Designing an antibody against the lambda side tail fibre

The target was side tail fibre repeat 2 of Stf, from bacteriophage lambda. The modelled site consisted mostly of loops, with a few strand residues and a short helical stretch.

The target sequence was: MAQATIGISADQVTASTSTAAFRLGTIGGYDSPTLGYQEFVYGQANGTITGAGYGVVELTGFDFIMATVTQTAPGTAGYGTRFGAAQAAMADNEYGWFQIYGKGSIRTLASAAKGTRLNSTATGGALDDDGTASSEAITGIVLLTATGGTAATNADAVFSYPSVAETL

The starting antibody Fv was: VH: QVQLVQSGAEVKKPGSSVKVSCKAFGGSITDYRISWVRQAPGQGLEWMGRIDPENGQTNYAQKFQGRVTLIADKSTNTAYMELSSLRSEDTAVYYCAGSPLSTPYDYFAIWGQGTMVTVSS VL: DIQMTQSPSSLSASVGDRVTITCRASQGIDELLAWYQQKPEKAPKSLIYAASTLQSGVPSRFSGSGSGTDFTLTISSLQPEDFATYYCQQYFIRTLTFGGGTKVEIK

This is the structural model for those sequences.
């Protein structure tokens, strides 16, 4: 999966800034010493992004918003739109990198299982595997670990250029 | 502890423009995103738009797009809101309000005292 | 846009009463909700952010709760200085919106 990309540093991966450091839509590659090769898309936050690992969907023009059943729905982001994971908390209009490839973290609701089909939820940036009616499936993300407990949390995952898929 | 102090009340005729200032004291205006919120007599709060004083980036509520201009001058520690093509419905108290850049949250931790703008023939 | 619906629009209460004000969002907003108090002819004052976090200097009789679409501001024992109008505000998306307000009056 080689594309013409720029190399970015560990500090750049997690940076959020009020002024764009890169052209929106730029693909950055980072060779993590522990996770291997990762790719990120440079974008702008629409509204608050609560933290690293929170799932986002692309709107018009490389704006990214925390994914919910409302934001993934047809008429908003909809089928085939890019899904990614934030690398930092971001205020509206801040700029940063969103993971789209490689090992990383994704927020899930409690009790999501390894290797199951993930879907959007009513909770911003969090996925589940419960098949909720009127949510959208998210392809291109697989959990590497199951989540437990009673609260949403970040889980280890593999990203393979995720996108919003069918309404369930 | 930053305080926002606004310019004084204004009386304007329909069709004219108004420019309200909002100066920060006790700290830098660039530590905040500055929003403008208005309140018509006896009515609720209405967000008009926001400016980042460091880089001048703005976002406007759709209702005000094309009529409102937000400006910040970090050298004078002052934000401005200009509203053009005034109508009697624009009679309101106009507040500036600051959202701290220390968090990603766009709530308004500090508020100016308000500026009454009256639009009458 | 996200519509914020407050209820009731007004209420009457006595000093010492427990007061509950609700705010409903037209879509899920997580905990990205703030509450403000406004006294007549004064600017609003921040009470709560992140649905439940008290702003510095706000008395502990104020509390906030809720997540998703339904939120509550509670005043555990109403004091004379608490007679005011209260507003909720979401900051989940770029366009910020307020609730219509709840006026708390002396009974």
């Amino acid at each position: 999966m080689a594309q013409a990309t720029i190399g970015i540093s560990a500090d750049q991966v997690t940076a959020s800034t009020s002024t764009a450091a890169f052209r929106l839509g730029t693909i950055g590659g980072y060779d993590s010493p522990t996770l291997g090769y990762q790719e990120f898309v440079y974008g702008q936050a629409n509204g608050t992004i609560t933290g690293a690992g929170y799932g986002v969907v692309e709107l018009t023009g490389f704006d990214f918003i925390m994914a919910t059943v409302t934001q993934t729905a047809p008429g908003t982001a909809g089928y085939g739109t890019r899904f990614g994971a934030a690398q930092a908390a971001m205020a509206d209009n801040e700029y940063g990198w969103f993971q789209i490839y490689g090992k990383g973290s994704i927020r899930t609701l409690a009790s999501a299982a390894k290797g199951t089909r993930l879907n959007s939820t009513a909770t911003g940036g969090a996925l589940d595997d419960d098949g909720t009616a009127s949510s959208e499936a998210i392809t291109g993300i697989v959990l590497l670990t199951a989540t437990g407990g009673t609260a949403a949390t970040n889980a280890d995952a593999v990203f393979s250029y995720p996108s919003v898929a069918e309404t369930l | 502890q930053v305080q926002l102090v606004q310019s004084g009340a204004e009386v304007k005729k329909p069709g004219s423009s108004v420019k309200v200032s909002c100066k920060a004291f006790g700290g830098s205006i660039t530590d905040y995103r500055i929003s403008w919120v208005r309140q018509a007599p006896g009515q609720g709060l209405e967000w008009m738009g926001r400016i980042d004083p460091e880089n001048g980036q703005t976002n406007y509520a759709q209702k005000f797009q094309g009529r409102v201009t937000l400006i910040a001058d970090k050298s004078t520690n002052t934000a401005y809101m200009e509203l053009s093509s005034l109508r009697s419905e624009d009679t309101a108290v106009y507040y500036c309000a600051g959202s701290p850049l220390s968090t990603p949250y766009d709530y308004f931790a500090i508020w100016g005292q308000g500026t009454m703008v009256t639009v009458s023939s | 846009d996200i519509q914020m619906t407050q209820s009731p629009s007004s209420l009457s209460a006595s000093v010492g009463d427990r007061v509950t004000i609700t705010c409903r969002a037209s879509q899920g907003i997580d905990e990205l909700l703030a509450w403000y108090q406004q006294k007549p002819e004064k600017a609003p004052k921040s009470l709560i952010y992140a649905a439940s976090t008290l702003q510095s200097g706000v008395p502990s009789r104020f509390s906030g709760s809720g997540s998703g679409t339904d939120f509550t501001l509670t005043i555990s024992s109403l004091q004379p200085e608490d007679f005011a109008t209260y507003y909720c505000q979401q900051y989940f998306i770029r366009t910020l919106t307020f609730g219509g307000g709840t006026k708390v009056e002396i009974k």

All structures, and all gains, losses and ties, were computed estimates rather than measurements. Antibody residues carry HC or LC for heavy or light chain, numbered sequentially along each, and unprefixed residues are the target's. Each variant was built on the best design so far, the working design, and compared with it.

The first variant, HC D106K, replaced a CDR-H3 aspartate lying close to the similarly charged D92. It ranked far worse, and no reliable pose emerged. HC R50 and LC R94 already paired with D92, so another positive charge may have been unwelcome.

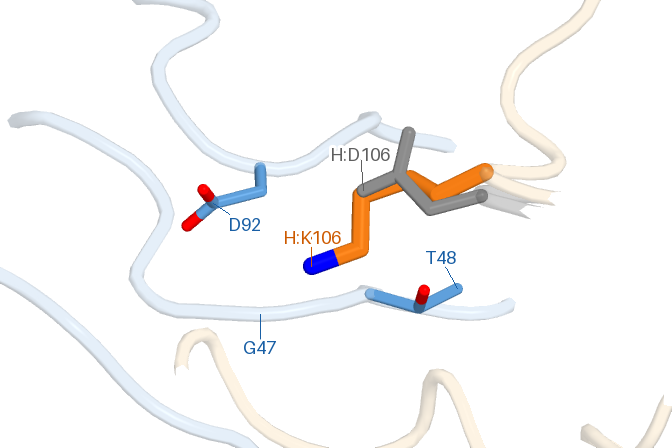
HC D106K beside G47, T48 and D92, with the old side chain gray, the new one orange and target residues blue. The close-ups each come from a single predicted structure, whose polar contacts are dashed; some don't hold up in repeat predictions, and the text doesn't count them.

LC R94T changed a CDR-L3 arginine that formed salt bridges with D63 and D92 and hydrogen bonds with A45, N46 and N93. The predicted loss was large, leaving the antibody's placement uncertain. Threonine probably lacked the reach and charge to sustain that network.

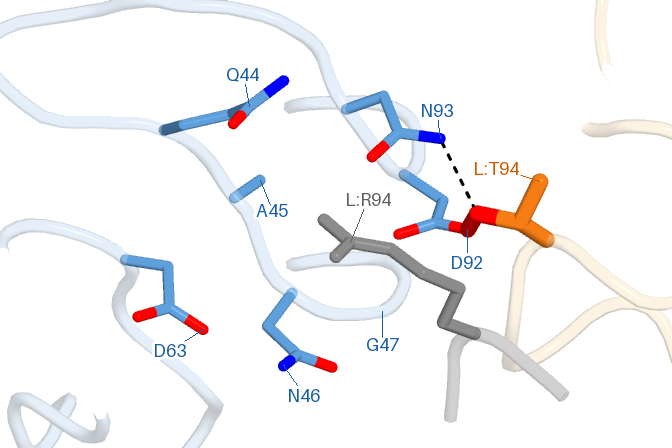
LC R94T with N46, D63, D92 and N93.

LC G28I added a side chain in CDR-L1, where glycine had only grazed A122. The modelled interface improved, and this became the working design. Isoleucine rested against T68 and A122, plausibly covering their methyl groups, while LC F92 gained contact with I65 and Q71.

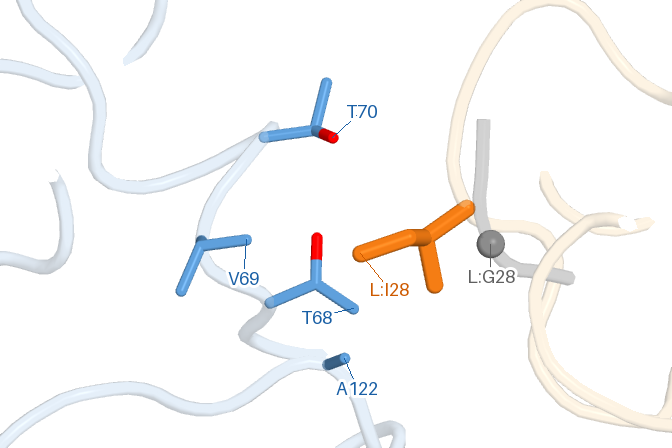
LC G28I near T68 and A122.

Next came HC Q57K/L101R with LC Y91F. The glutamine had touched N93 and hydrogen-bonded to Y95, the leucine had no lasting contact, and the tyrosine skimmed G47 and T48. The variant ranked better and was carried forward. Lysine kept the N93 contact but lost the hydrogen bond, arginine just reached S18, and phenylalanine remained peripheral. HC R50 regained packing against D92, but no single mutation could be credited.

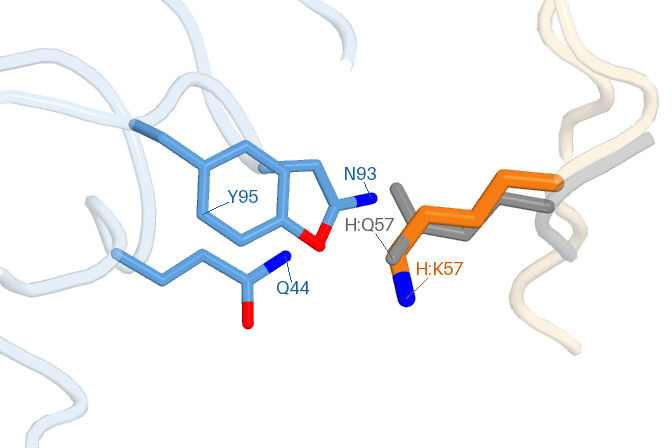
HC Q57K beside Q44, N93 and Y95.

In HC E54D/S99D with LC T95P, only the glutamate had even a faint contact, with S18. The result was a predicted gain, and all three were kept. Their own contacts were unchanged, but HC R33 now hydrogen-bonded to the D92 backbone and HC R50 to N93, while some other contacts disappeared. The benefit may have come indirectly, through loop shape.

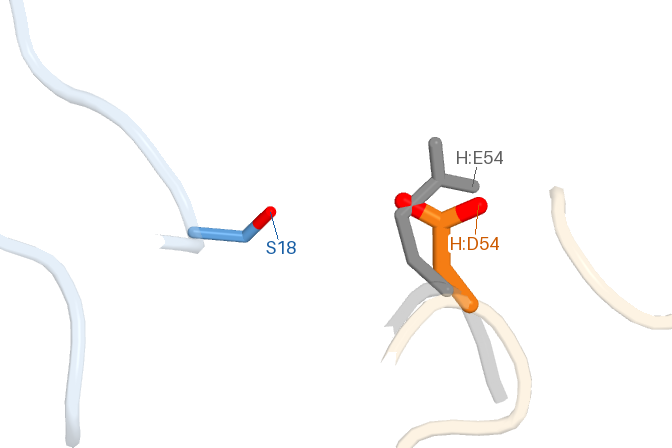
HC E54D near S18.

HC D54S then replaced the new aspartate, which brushed S18. The modelled interface deteriorated. Serine made no stable contact, and some LC packing on I65, M66 and Q71 was lost. The acid may have helped position CDR-H2, though its own contact explained little.

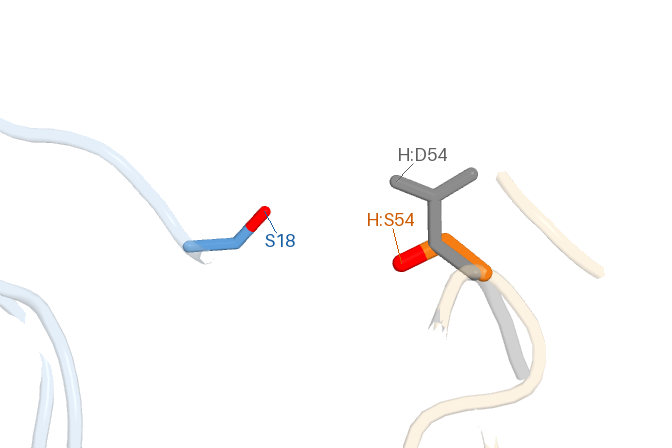
HC D54S near S18.

HC R33Y/R50T/T103I altered both HC arginines engaging D92, plus a threonine grazing A91. It ranked far worse, with no dependable pose. Losing the bonds to D92 and N93 was a likely cause, although the mutations were not separated.

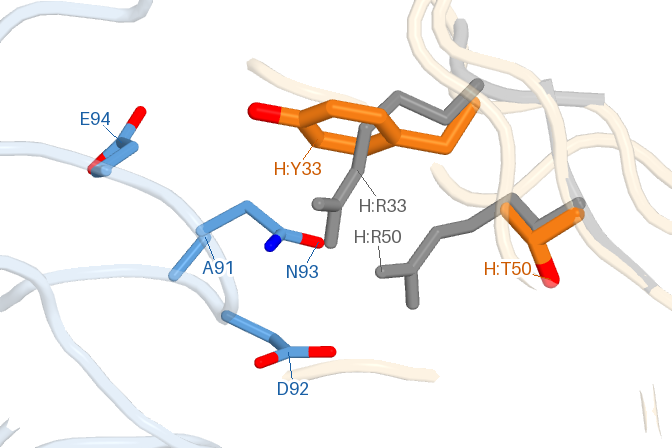
HC R33Y/R50T overlaid on the earlier design's pose, near D92 and N93.

HC R101L restored the original leucine where arginine had scarcely met S18. A large predicted loss followed, and the complex could not be placed confidently. The contacts did not explain this. Earlier designs had tolerated leucine, so the arginine may have become important alongside later changes such as HC S99D.

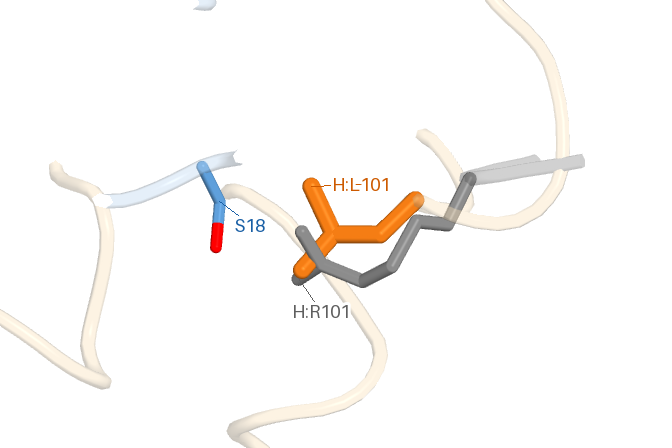
HC R101L near S18.

HC R50N/K57S with LC I93V shortened an arginine bonded to D92 and N93, a lysine against N93 and an isoleucine against I65. This was expected to reduce affinity sharply. Valine still met I65, but asparagine and serine hardly reached the target, pointing to the CDR-H2 mutations as the likelier cause.

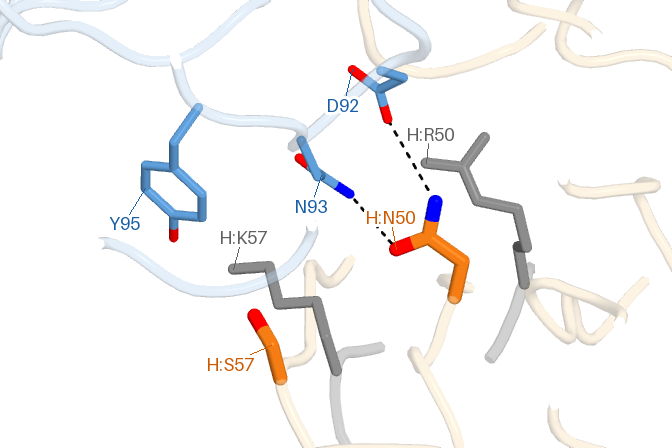
HC R50N/K57S with D92, N93 and Y95.

HC K57Q with LC D30M/F92I changed the lysine on N93, an aspartate touching M66 and bonded to the G124 backbone, and a phenylalanine spanning I65, M66, T68 and Q71. The modelled interface deteriorated greatly. Glutamine and methionine preserved the packing at their positions, but the G124 hydrogen bond vanished, and isoleucine made only a backbone bond to T48. The broad ring and the polar acceptor were probably both missed.

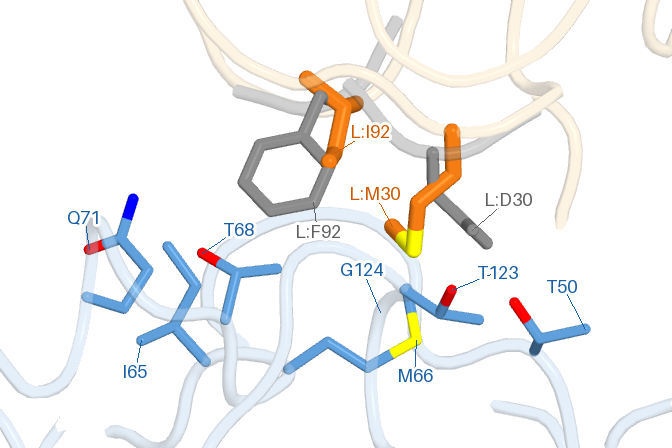
LC D30M/F92I with I65, M66, T68, Q71 and G124.

HC P104N/D106N with LC I28G replaced a proline lying against T48, A89, M90 and A91, the aspartate near D92, and the isoleucine on T68 and A122. It ranked much worse. HC N104 retained most of the packing and bonded to the I49 backbone, and the like-charge pairing was gone. However, the isoleucine's packing was lost, as were the hydrogen bonds from HC R33 to D92 and HC R50 to N93, which may have outweighed any relief.

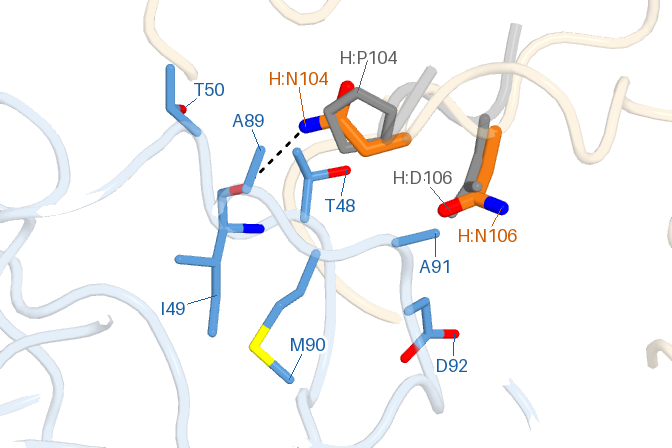
HC P104N/D106N with T48, I49 and A89 through D92.

LC Q27S trimmed a glutamine that by then only skirted T70 and Q71. The ranking was essentially unchanged, and the working design stayed. Serine had no persistent contact, suggesting that this edge position contributed little.

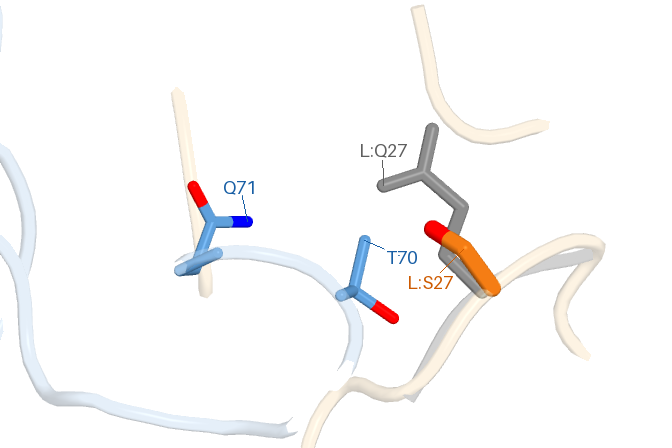
LC Q27S near T70 and Q71.

HC D52R/Y105W with LC I28F enlarged an aspartate grazing S18, a tyrosine against T48 and the isoleucine on T68 and A122. The predicted loss was severe, without a trustworthy pose. Crowding or the charge reversal could have been responsible.

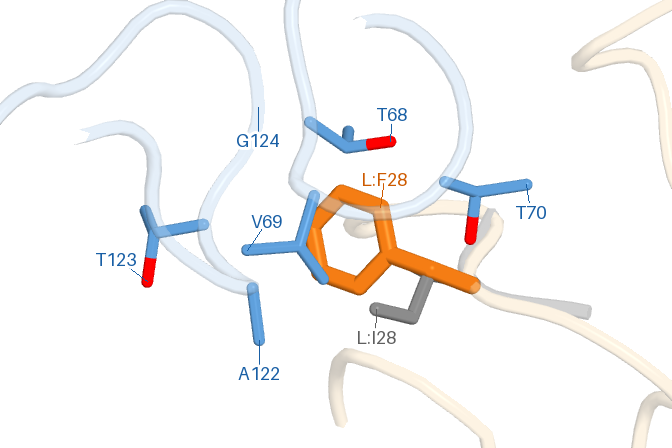
LC I28F overlaid on the earlier design's pose, near T68 and A122.

HC D54Y/K57S with LC L32T changed the aspartate near S18, the lysine on N93 and a leucine on T48. The variant ranked far worse and gave no clear binding arrangement. Both HC positions had figured in earlier losses, but the blame here could not be divided.

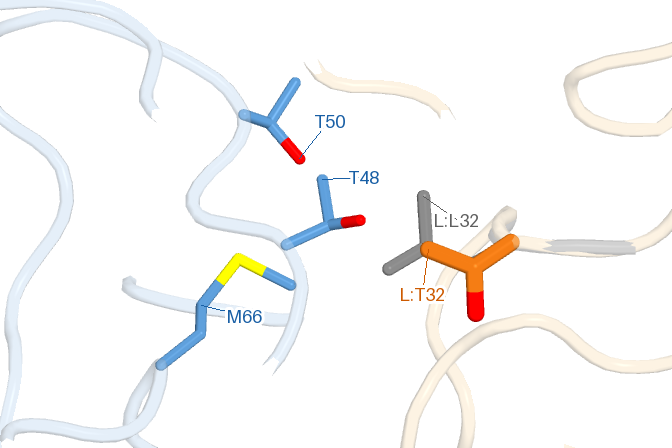
LC L32T overlaid on the earlier design's pose, near T48, T50 and M66.

HC R50D/Y105N with LC D30S reversed a charge paired with D92, and replaced the tyrosine on T48 and the aspartate bonded to G124. The modelled interface deteriorated badly, and the pose shifted. HC D50 lost touch with the target, HC N105 lay against A91, and LC S30 made only glancing contacts. Repulsion from D92 plausibly contributed.

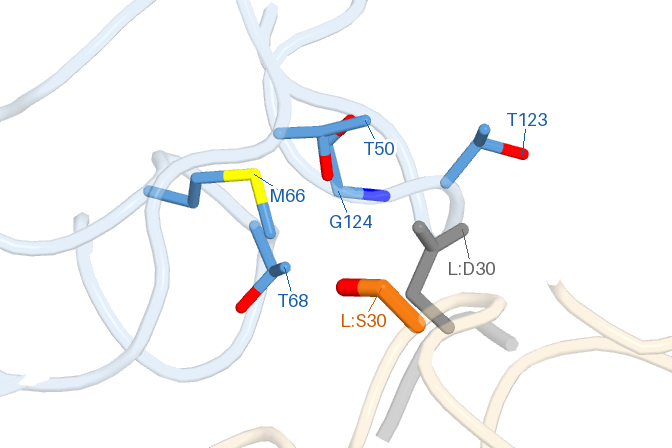
LC D30S with M66, T68 and G124.

HC R33Q replaced the arginine that hydrogen-bonded to the D92 backbone. This alone was expected to reduce affinity greatly, and no convincing pose remained. Glutamine can also donate hydrogen bonds, so arginine's length or charge probably mattered.

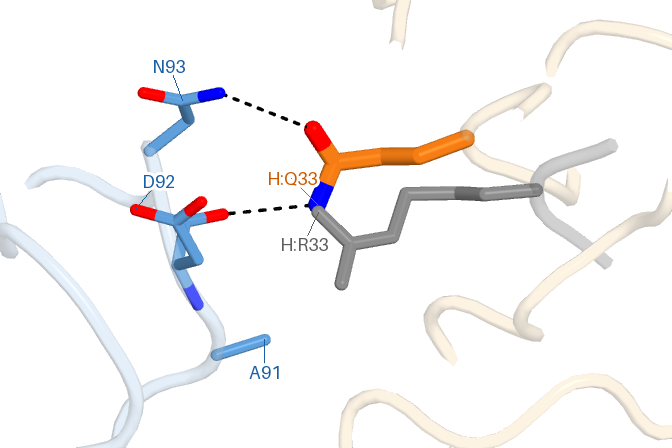
HC R33Q beside A91, D92 and N93.

The best design overall was therefore the fifth variant, carrying HC E54D/Q57K/S99D/L101R and LC G28I/Y91F/T95P. It ranked far better than the start, with a confidently predicted interface.

Its sequence was: VH: QVQLVQSGAEVKKPGSSVKVSCKAFGGSITDYRISWVRQAPGQGLEWMGRIDPDNGKTNYAQKFQGRVTLIADKSTNTAYMELSSLRSEDTAVYYCAGDPRSTPYDYFAIWGQGTMVTVSS VL: DIQMTQSPSSLSASVGDRVTITCRASQIIDELLAWYQQKPEKAPKSLIYAASTLQSGVPSRFSGSGSGTDFTLTISSLQPEDFATYYCQQFFIRPLTFGGGTKVEIK

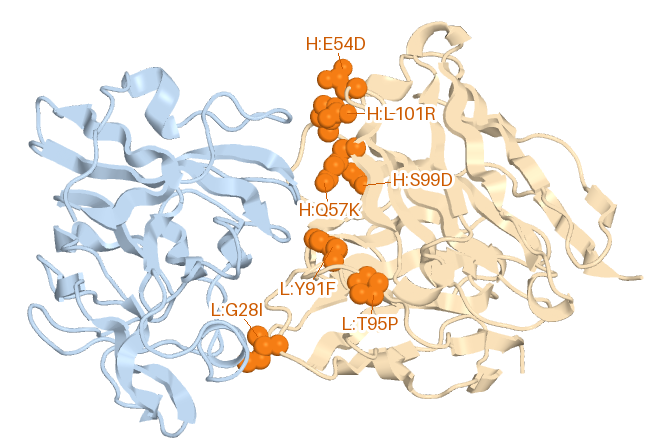
The final complex, with the target pale blue, the antibody pale orange and side chains differing from the start as orange spheres.

For this target, the predictions favored long, positive side chains around D92 and N93. Single mutations supported arginine at HC 33 and LC 94, while combined ones pointed to HC R50 and, less clearly, HC K57. They also favored isoleucine at LC 28 against T68 and A122. Evidence from combinations suggested keeping the ring of LC F92 across I65, M66, T68 and Q71, the hydrogen bond from LC D30 to G124, and the packing of HC P104, HC Y105 and LC L32 around T48.

The predictions argued against shortening those arginines, placing lysine at HC 106 merely because an acid lay nearby, or treating every light contact as expendable. LC Q27 could give way to serine, but replacing HC D54 with serine or HC R101 with leucine brought a predicted loss, although both scarcely met the target.